Substitutions in a nanobody designed against a Bauldia monooxygenase

The target, a monooxygenase from Bauldia sp., or possibly one domain of it: MRQTICFTIPLLPGATDVDRDEMLACWRGDRATQHRASRARHGITREATWIQQTPMGDVAIVLLESDDLAASLSGIAASDEPFDAWFRSHVKTVHGVDLAAGMHLPEQILDYAA

The starting nanobody: QVQLQESGGGLVQAGGSLRLSCAASGTDFSTKVAGWYRQAPGKEREFVATITDDGGTNYADSVKGRFTISRDNAKNTVYLQMNSLKPEDTAVYYCAVFEYGGYLIPYWGQGTQVTVSS

The two are predicted to dock like this:
Amino acid sequence: MRQTICFTIPLLPGATDVDRDEMLACWRGDRATQHRASRARHGITREATWIQQTPMGDVAIVLLESDDLAASLSGIAASDEPFDAWFRSHVKTVHGVDLAAGMHLPEQILDYAA
Amino acid sequence: QVQLQESGGGLVQAGGSLRLSCAASGTDFSTKVAGWYRQAPGKEREFVATITDDGGTNYADSVKGRFTISRDNAKNTVYLQMNSLKPEDTAVYYCAVFEYGGYLIPYWGQGTQVTVSS
């Protein structure tokens, strides 16, 4: 059964431009190829990220879809593949979060599709 | 209680160098992201540099190549080496440490003044 999750993760003050630039780099070229290969390797069928400015600081908003989200997240957290290792380091740099330690995930309370 | 104490500020000529230090108590820099921020009179506090617990660094574009953040885990201290100083670097410099436990929790020092004369 397809699983969807959407969550926020605060950006460290001053990290917004780095996060934007690195995520935009995933749209083209070798980085796009590496990104797509990583998400296919871990069974992620959709990924989207937004940056929202708030009075309390900038946040990233992340949407992920997978048929087995727990396996997908565990795979990214443990992978030795270069892009996956870079991604974990990037997350630590811009959010201060160690993906290998896991994170508290939100509860979905509404799902409407027309 | 987390306490951060900056030191090493002062008056310096343009082109000169300073090294700021930030000693922590009540927290351990070796497991957290630490950083330096600055605030000039009449301006908002701006990002200067951060360092992760595994040594990754991030710098504001305005200081890249001139400033270096580092830490000494044995002394629970974070440093900012500032080279090729410019008058626009004049500001109060604040040390920060960030804890993440589902929320981003910043702790700030009291600040140290850096004044760069032309």
């Amino acid at each position: 059964m397809r699983q969807t999750i959407c969550f926020t993760i605060p950006l460290l003050p001053g990290a917004t431009d780095v996060d934007r630039d690195e995520m935009l780099a995933c749209w083209r070229g070798d980085r796009a190829t590496q990104h797509r290969a990583s998400r296919a390797r871990h069974g992620i069928t959709r990924e989207a990220t937004w940056i929202q400015q708030t009075p309390m600081g900038d946040v990233a908003i992340v949407l992920l879809e997978s048929d087995d989200l727990a396996a997908s997240l565990s795979g990214i957290a443990a992978s030795d593949e270069p892009f996956d290792a870079w991604f974990r380091s990037h997350v630590k740099t811009v959010h201060g979060v160690d993906l290998a330690a896991g994170m508290h995930l939100p509860e979905q309370i509404l799902d409407y599709a027309a | 209680q987390v306490q951060l104490q900056e030191s090493g500020g002062g008056l310096v000529q343009a082109g000169g160098s300073l090294r700021l230090s930030c000693a922590a108590s009540g927290t351990d820099f070796s497991t957290k992201v630490a950083g330096w921020y600055r605030q000039a009179p009449g301006k908002e506090r701006e990002f200067v540099a951060t360092i992760t617990d595994d040594g990754g660094t991030n710098y504001a574009d305005s200081v890249k190549g001139r400033f270096t953040i580092s830490r000494d885990n044995a002394k629970n201290t974070v440093y900012l080496q500032m080279n090729s100083l410019k008058p626009e670097d004049t500001a109060v410099y604040y040390c920060a440490v960030f804890e993440y436990g589902g929320y981003l929790i910043p702790y700030w020092g009291q600040g140290t003044q850096v004044t760069v004369s032309s």

The target site combines loop residues 12–14, 96–98 and 102–104 with helical residues Ala15, Val18, Lys92, Thr93, His95 and Ala101. Numbering is sequential along each chain, with no antibody scheme, and residues belong to the nanobody unless marked as the target's. Nothing here is measured: all structures and outcomes come from a prediction model. Each candidate is built on and compared with the current lead, initially the starting nanobody.

1. Q: What does serine in place of Thr31, in CDR1, do? A: It is predicted to be tolerated, with about the same result. Neither residue touches the target steadily, so the missing methyl group seems unimportant. The starting design remains the lead.

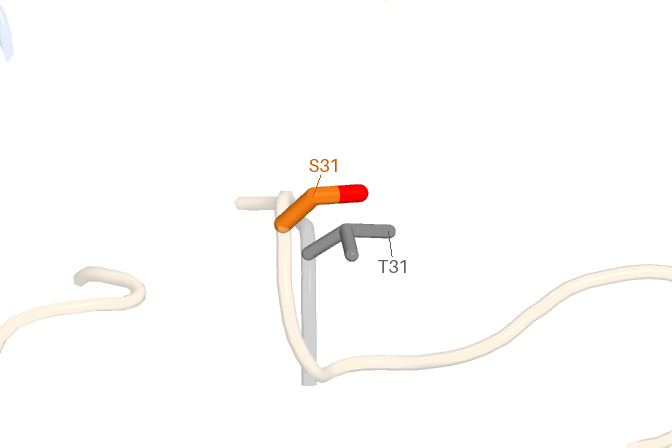
Serine in place of Thr31, with no target residue near enough to draw; close-ups show old side chains in gray, new ones in orange and target residues in blue. The close-ups each come from a single predicted structure, whose polar contacts are dashed; the discussion ignores those that don't recur across predictions.

2. Q: What about glutamate in place of Asp53 in CDR2, with valine in place of Tyr100 in CDR3? A: Predicted affinity is far lower. Asp53 forms a salt bridge with target Lys92 and Tyr100 rests against target Val97, but the model cannot place the altered nanobody reliably. Either substitution could be responsible, and both are dropped.

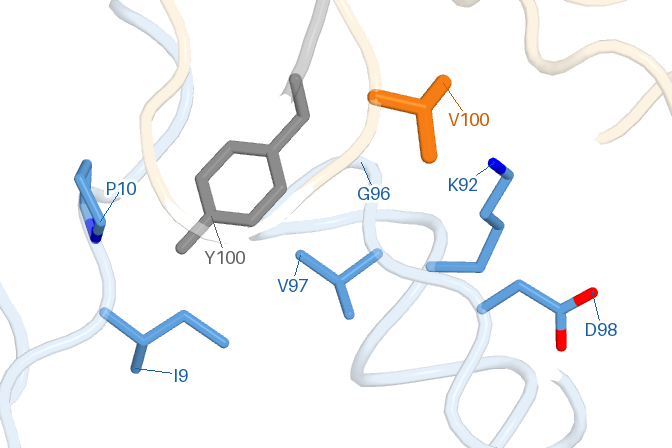
Valine in place of Tyr100, near target Lys92, Gly96, Val97 and Asp98.

3. Q: How does glutamine in place of Tyr100 fare? A: It comes out about level in the prediction. Glutamine gives up the packing on target Val97 and only grazes target Gly96 and Asp98, which suggests the ring contributes little in this design. The lead is unchanged.

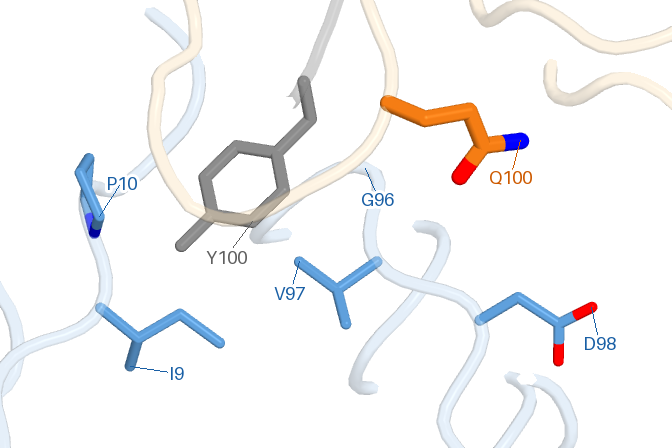
Glutamine in place of Tyr100, near target Gly96, Val97 and Asp98.

4. Q: What happens with isoleucine in place of Asp28 in CDR1 and leucine in place of Asn58 in CDR2? A: Predicted affinity is much higher, and this becomes the current lead. Asn58 only brushes target Gly14, Ala15, Val18 and Thr93, whereas leucine settles against the last three. Their methyl groups plausibly suit a hydrocarbon better than a polar amide. Position 28 makes no steady contact either way, though its share cannot be separated.

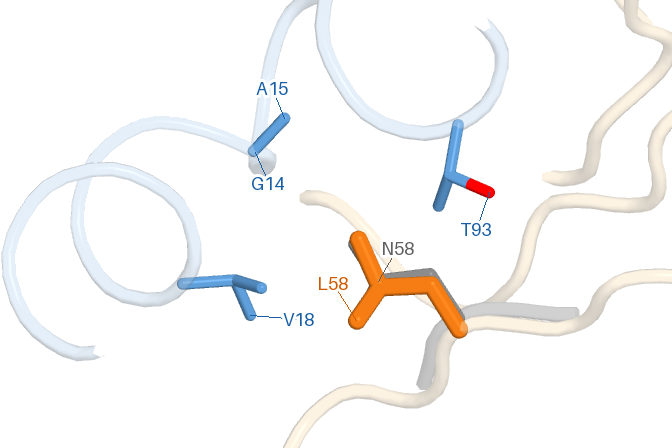
Leucine in place of Asn58, with target Gly14, Ala15, Val18 and Thr93.

5. Q: What follows from serine in place of Thr31 plus, in CDR3, lysine in place of Ile105 and glutamate in place of Pro106? A: The candidate outperforms the lead in silico, and all three are kept. Positions 31 and 105 have no lasting target contact before or after, and Glu106 gains only a faint touch on target Pro13. The contacts do not explain the gain.

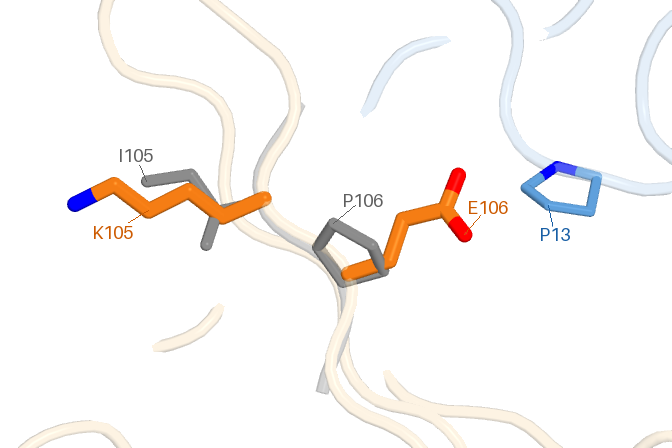
Glutamate in place of Pro106 and lysine in place of Ile105, with target Pro13.

6. Q: What is the effect of valine in place of Phe98, in CDR3? A: It is predicted to be severely damaging and is discarded. The phenylalanine ring lies against target Leu12 and Pro13; with valine, no dependable binding arrangement emerges. The short side chain probably cannot cover this nonpolar stretch of loop.

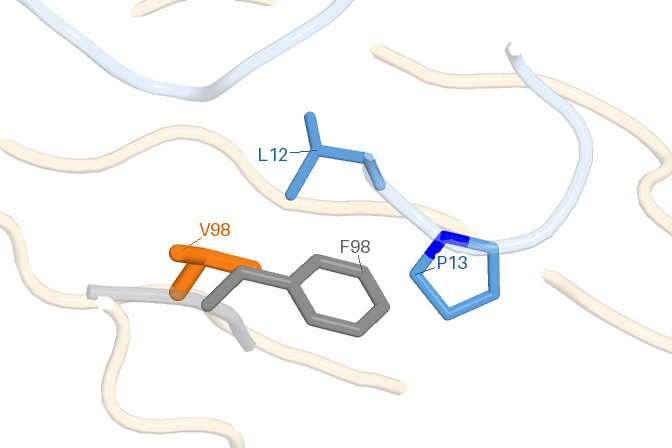
Valine in place of Phe98, with target Leu12 and Pro13.

7. Q: What if threonine returns in place of Ser31, and asparagine in place of Leu58? A: The nanobody is less likely to bind, by the model, so the lead stays. In this lead Leu58 packs against target Val18 and Thr93, but asparagine keeps only Val18, and Lys32 also leaves target Gly96. Since the exchange at 31 is neutral in candidate 1, losing the leucine is the likelier cause.

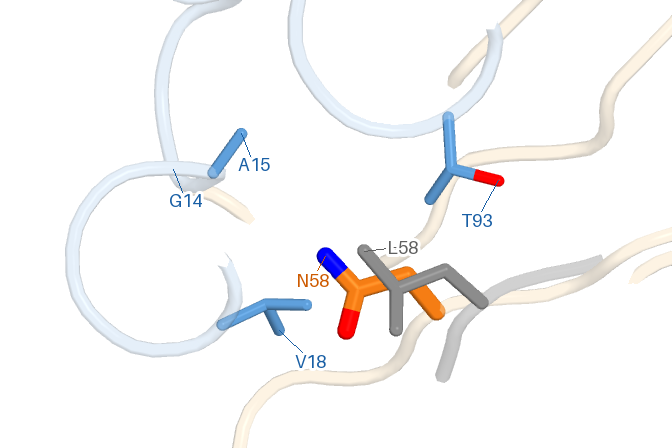
Asparagine in place of Leu58, with target Gly14, Ala15, Val18 and Thr93.

8. Q: What does alanine in place of Asp54, in CDR2, do? A: Predicted affinity is about the same, and the lead is retained. The salt bridge from Asp54 to target Lys92 disappears, as does the contact of Lys32 with target Gly96. The backbone of Ser31 gains a hydrogen bond to target Lys92, which may compensate in this design.

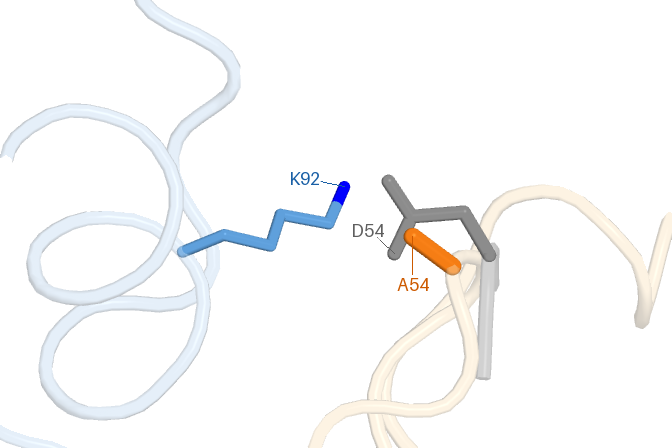
Alanine in place of Asp54, with target Lys92.

9. Q: How does tryptophan in place of Phe98 fare? A: It is predicted to be advantageous and joins the lead. The larger ring covers the same target residues, Leu12 and Pro13, while other contacts rearrange. Val33 reaches target Lys92 and Tyr100 gains target Asp98 and Ala101; Lys32 leaves target Gly96, and Tyr100 and Leu104 leave target Pro10. The benefit may come from both a broader nonpolar face and this reseating.

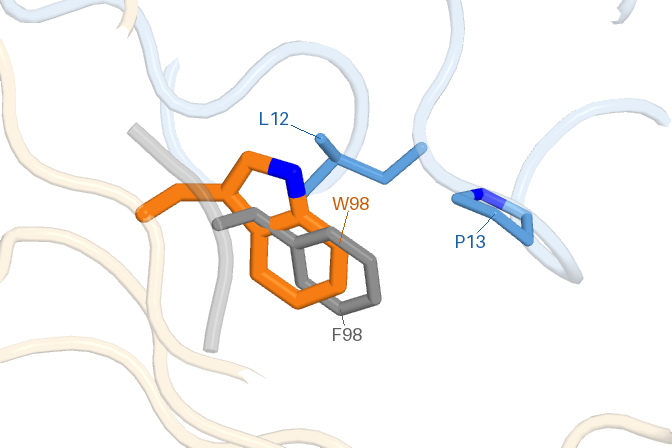
Tryptophan in place of Phe98, with target Leu12 and Pro13.

10. Q: What about isoleucine in place of Leu58 and leucine in place of Tyr100? A: The pair comes out far behind in the prediction and is dropped. Isoleucine keeps target Ala15, Val18 and Thr93. Tyr100, however, now packs against target Val97, Asp98 and Ala101 and hydrogen-bonds to the backbone of target Gly102, whereas leucine merely skims target Gly96 and Val97. Lys32, Val33 and Tyr103 also lose packing. This points toward position 100 without isolating it.

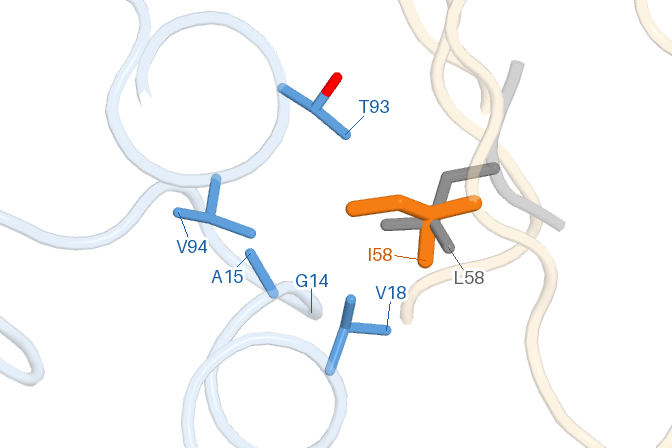
Isoleucine in place of Leu58, with target Ala15, Val18 and Thr93.

11. Q: What comes of arginine in place of Lys32 in CDR1, with aspartate in place of Gly102 and methionine in place of Leu104 in CDR3? A: The candidate underperforms heavily in silico, and none is kept. Arginine still touches target Asp98 but lacks the lysine's salt bridge to it and its packing on target Lys92. Asp102 turns a glancing contact with target His104 into a hydrogen bond, and methionine, like leucine, rests on target Gly96. The new bond apparently cannot offset the losses, which include packing by Val33 and Tyr100.

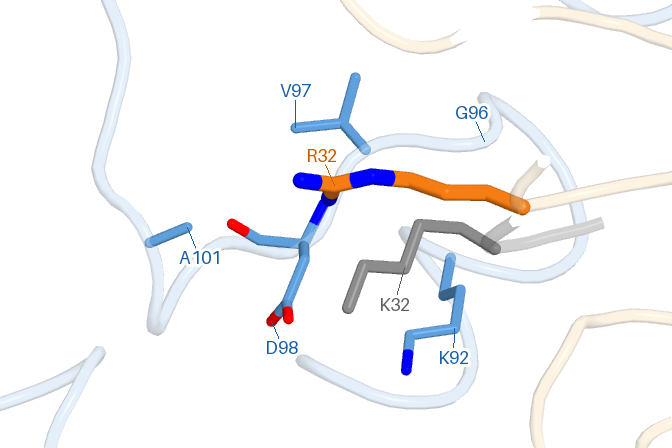
Arginine in place of Lys32, with target Lys92, Gly96 and Asp98.

12. Q: How does CDR3 respond to phenylalanine in place of Tyr100, tryptophan in place of Tyr103 and isoleucine in place of Leu104? A: Predicted affinity is much lower, so the lead stands. Phe100 lies against target Val97, Gly102 and Met103, without the tyrosine's hydrogen bond or its contacts with target Asp98 and Ala101. Trp103 loses target His104, and Ile104 trades target Gly96 for light touches on target Pro10 and His95. Even chemically similar residues seem to unsettle this loop, though no one substitution can be blamed.

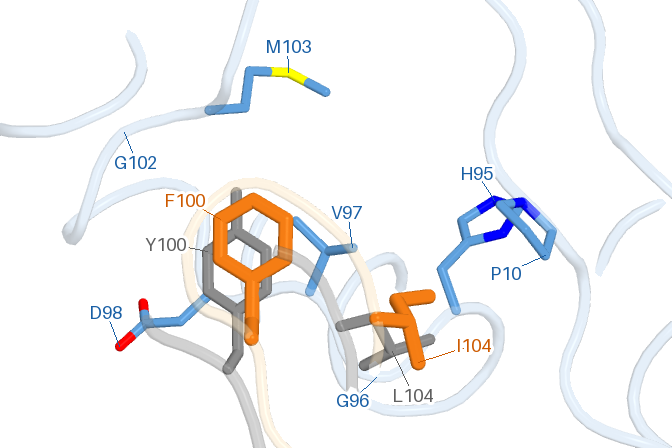
Phenylalanine in place of Tyr100 and isoleucine in place of Leu104, with target Pro10, His95, Gly96, Val97, Gly102 and Met103.

13. Q: What about tyrosine in place of Val33 in CDR1, with isoleucine in place of Leu58? A: The combination is far less likely to bind, by the model, and is set aside. Val33 sits against target Leu12 and Lys92, and Leu58 against target Ala15, Val18 and Thr93, but the altered complex has no trustworthy structure. Tyrosine may be too bulky here, although isoleucine could also contribute.

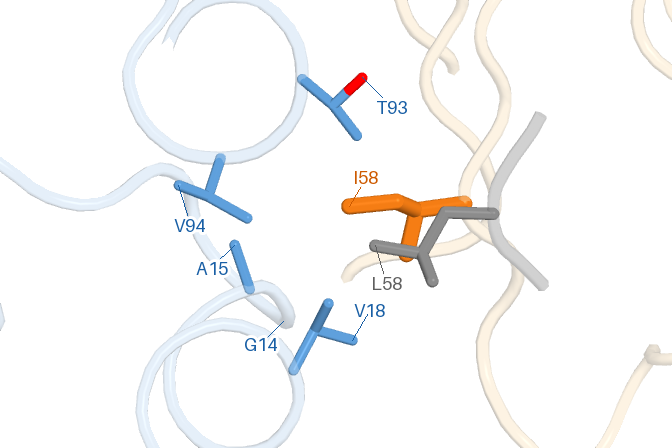
Isoleucine in place of Leu58, with target Gly14, Ala15, Val18, Thr93 and Val94.

14. Q: What does serine in place of Asp54 do? A: It is predicted to be strongly damaging and is not kept. As with alanine, the salt bridge to target Lys92 goes and Ser31 gains a backbone hydrogen bond there. This time Lys32 also loses its salt bridge to target Asp98 and Asp53 its packing on target Lys92, while Phe47 gains target Pro13. Since alanine is tolerated in an earlier lead, the cost may reflect this wider disturbance more than the missing charge alone.

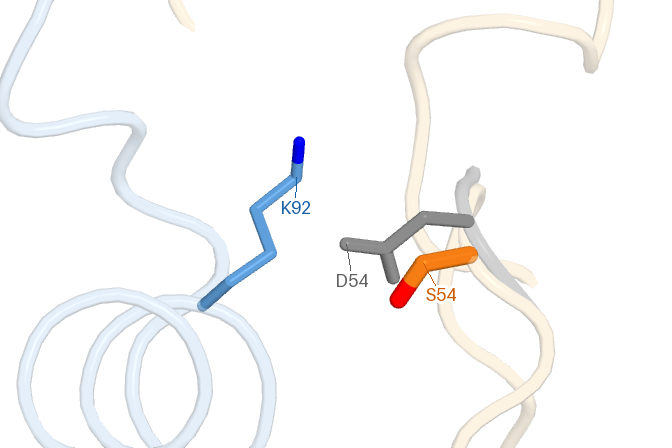
Serine in place of Asp54, with target Lys92.

15. Q: How does arginine in place of Tyr100 fare? A: It falls far behind in the prediction, leaving the lead as it is. Arginine only grazes target Gly96, giving up the tyrosine's packing and hydrogen bond and forming no salt bridge with nearby target Asp98. Lys32 and Asp53 lose packing too. Given that glutamine is tolerated at the start, tyrosine may matter more now that it is seated more fully.

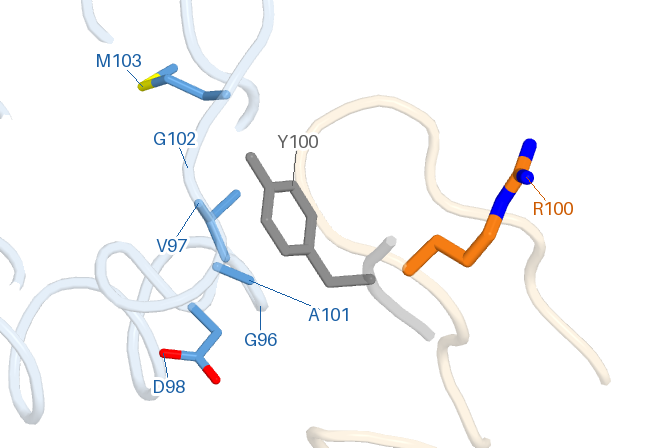
Arginine in place of Tyr100, with target Gly96, Val97, Asp98, Ala101 and Gly102.

16. Q: What follows from phenylalanine in place of Tyr100 and proline in place of Gly102? A: Predicted affinity drops sharply, and neither is kept. Phenylalanine retains only target Val97, proline loses the glycine's faint contacts with target Gly102 and His104, and Tyr103 comes off target His104. The missing hydroxyl, the backbone restriction imposed by proline, or both could be the reason.

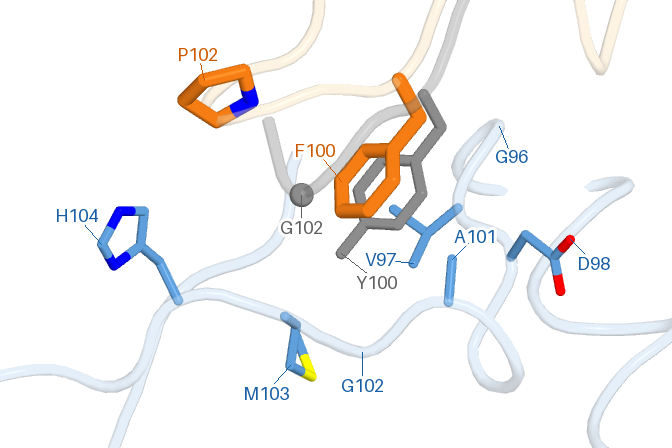
Phenylalanine in place of Tyr100 and proline in place of the nanobody's Gly102, with target Val97, Asp98, Ala101, Gly102 and His104.

17. Q: What happens with glycine in place of Asp53 and asparagine in place of Tyr100? A: The candidate underperforms by a wide margin in silico and is dropped. Glycine loses the salt bridge and packing with target Lys92, and asparagine holds only target Val97. The nanobody shifts, bringing Leu104 onto target Pro10 and Leu12 while Lys32 leaves target Asp98 and Val33 leaves target Lys92. Weakening two attachment points together plausibly lets it slide.

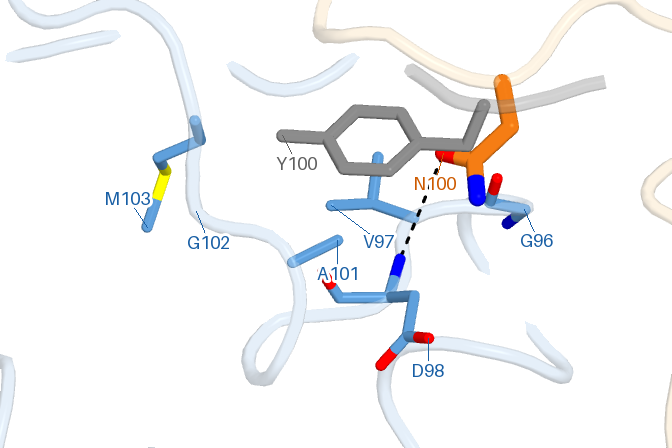
Asparagine in place of Tyr100, with target Val97, Asp98, Ala101 and Gly102.

18. Q: What about glutamate in place of Asp53, phenylalanine in place of Leu58 and phenylalanine in place of Tyr100? A: The trio is much less likely to bind, by the model, and the lead stays. The original residues engage target Lys92, the patch around target Val18 and the loop around target Val97, respectively. With all three replaced, the predicted placement is too uncertain to show which matters most.

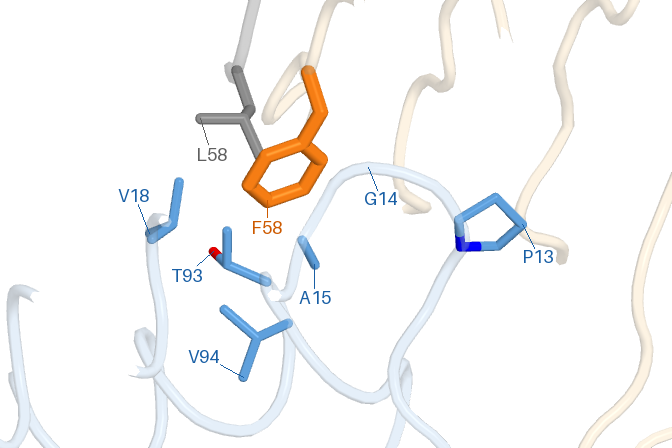
Phenylalanine in place of Leu58, with target Pro13, Gly14, Ala15, Val18 and Thr93.

The best design overall is candidate 9, carrying Ile28, Ser31, Leu58, Trp98, Lys105 and Glu106. It comes out far ahead of the starting nanobody in the prediction, with a confidently modelled interface.

Its sequence: QVQLQESGGGLVQAGGSLRLSCAASGTIFSSKVAGWYRQAPGKEREFVATITDDGGTLYADSVKGRFTISRDNAKNTVYLQMNSLKPEDTAVYYCAVWEYGGYLKEYWGQGTQVTVSS

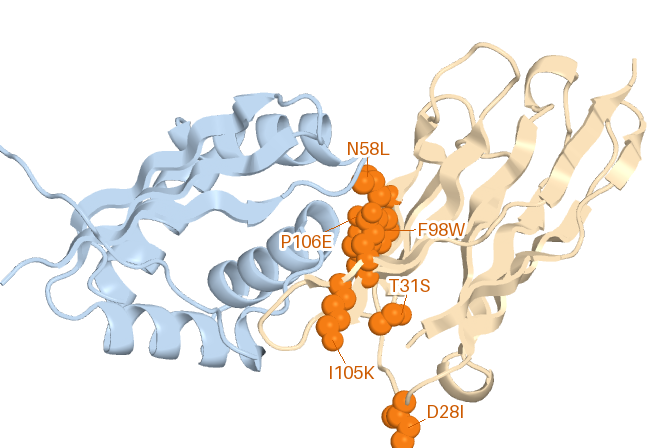
The whole final complex, with the target in pale blue, the nanobody in pale orange and side chains that differ from the start as orange spheres.

What does this target want from a binder? The predictions favor nonpolar cover on two patches: a large aromatic at 98, preferably tryptophan, over target Leu12 and Pro13, and leucine at 58 against target Ala15, Val18 and Thr93. Compact Val33 touches target Leu12 and Lys92, while framework Tyr37 and Phe47, never varied, hold target Pro13 and Gly14.

They also favor complementary charges, with Asp53 and Asp54 facing target Lys92 and Lys32 facing target Asp98. With Trp98 present, they favor tyrosine at 100, whose ring and hydrogen bond engage the target from Val97 to Gly102, supported by Tyr103 on target His104 and Leu104 on target Gly96.

The clearest things to avoid, each tested alone, are valine at 98 and, in the final design, serine at 54 or arginine at 100. Bulk at 33 and replacements at 32, 53 and 102–104 are suspect, though tested only in combinations. A position that looks tolerant in one design may become demanding once its neighbors change.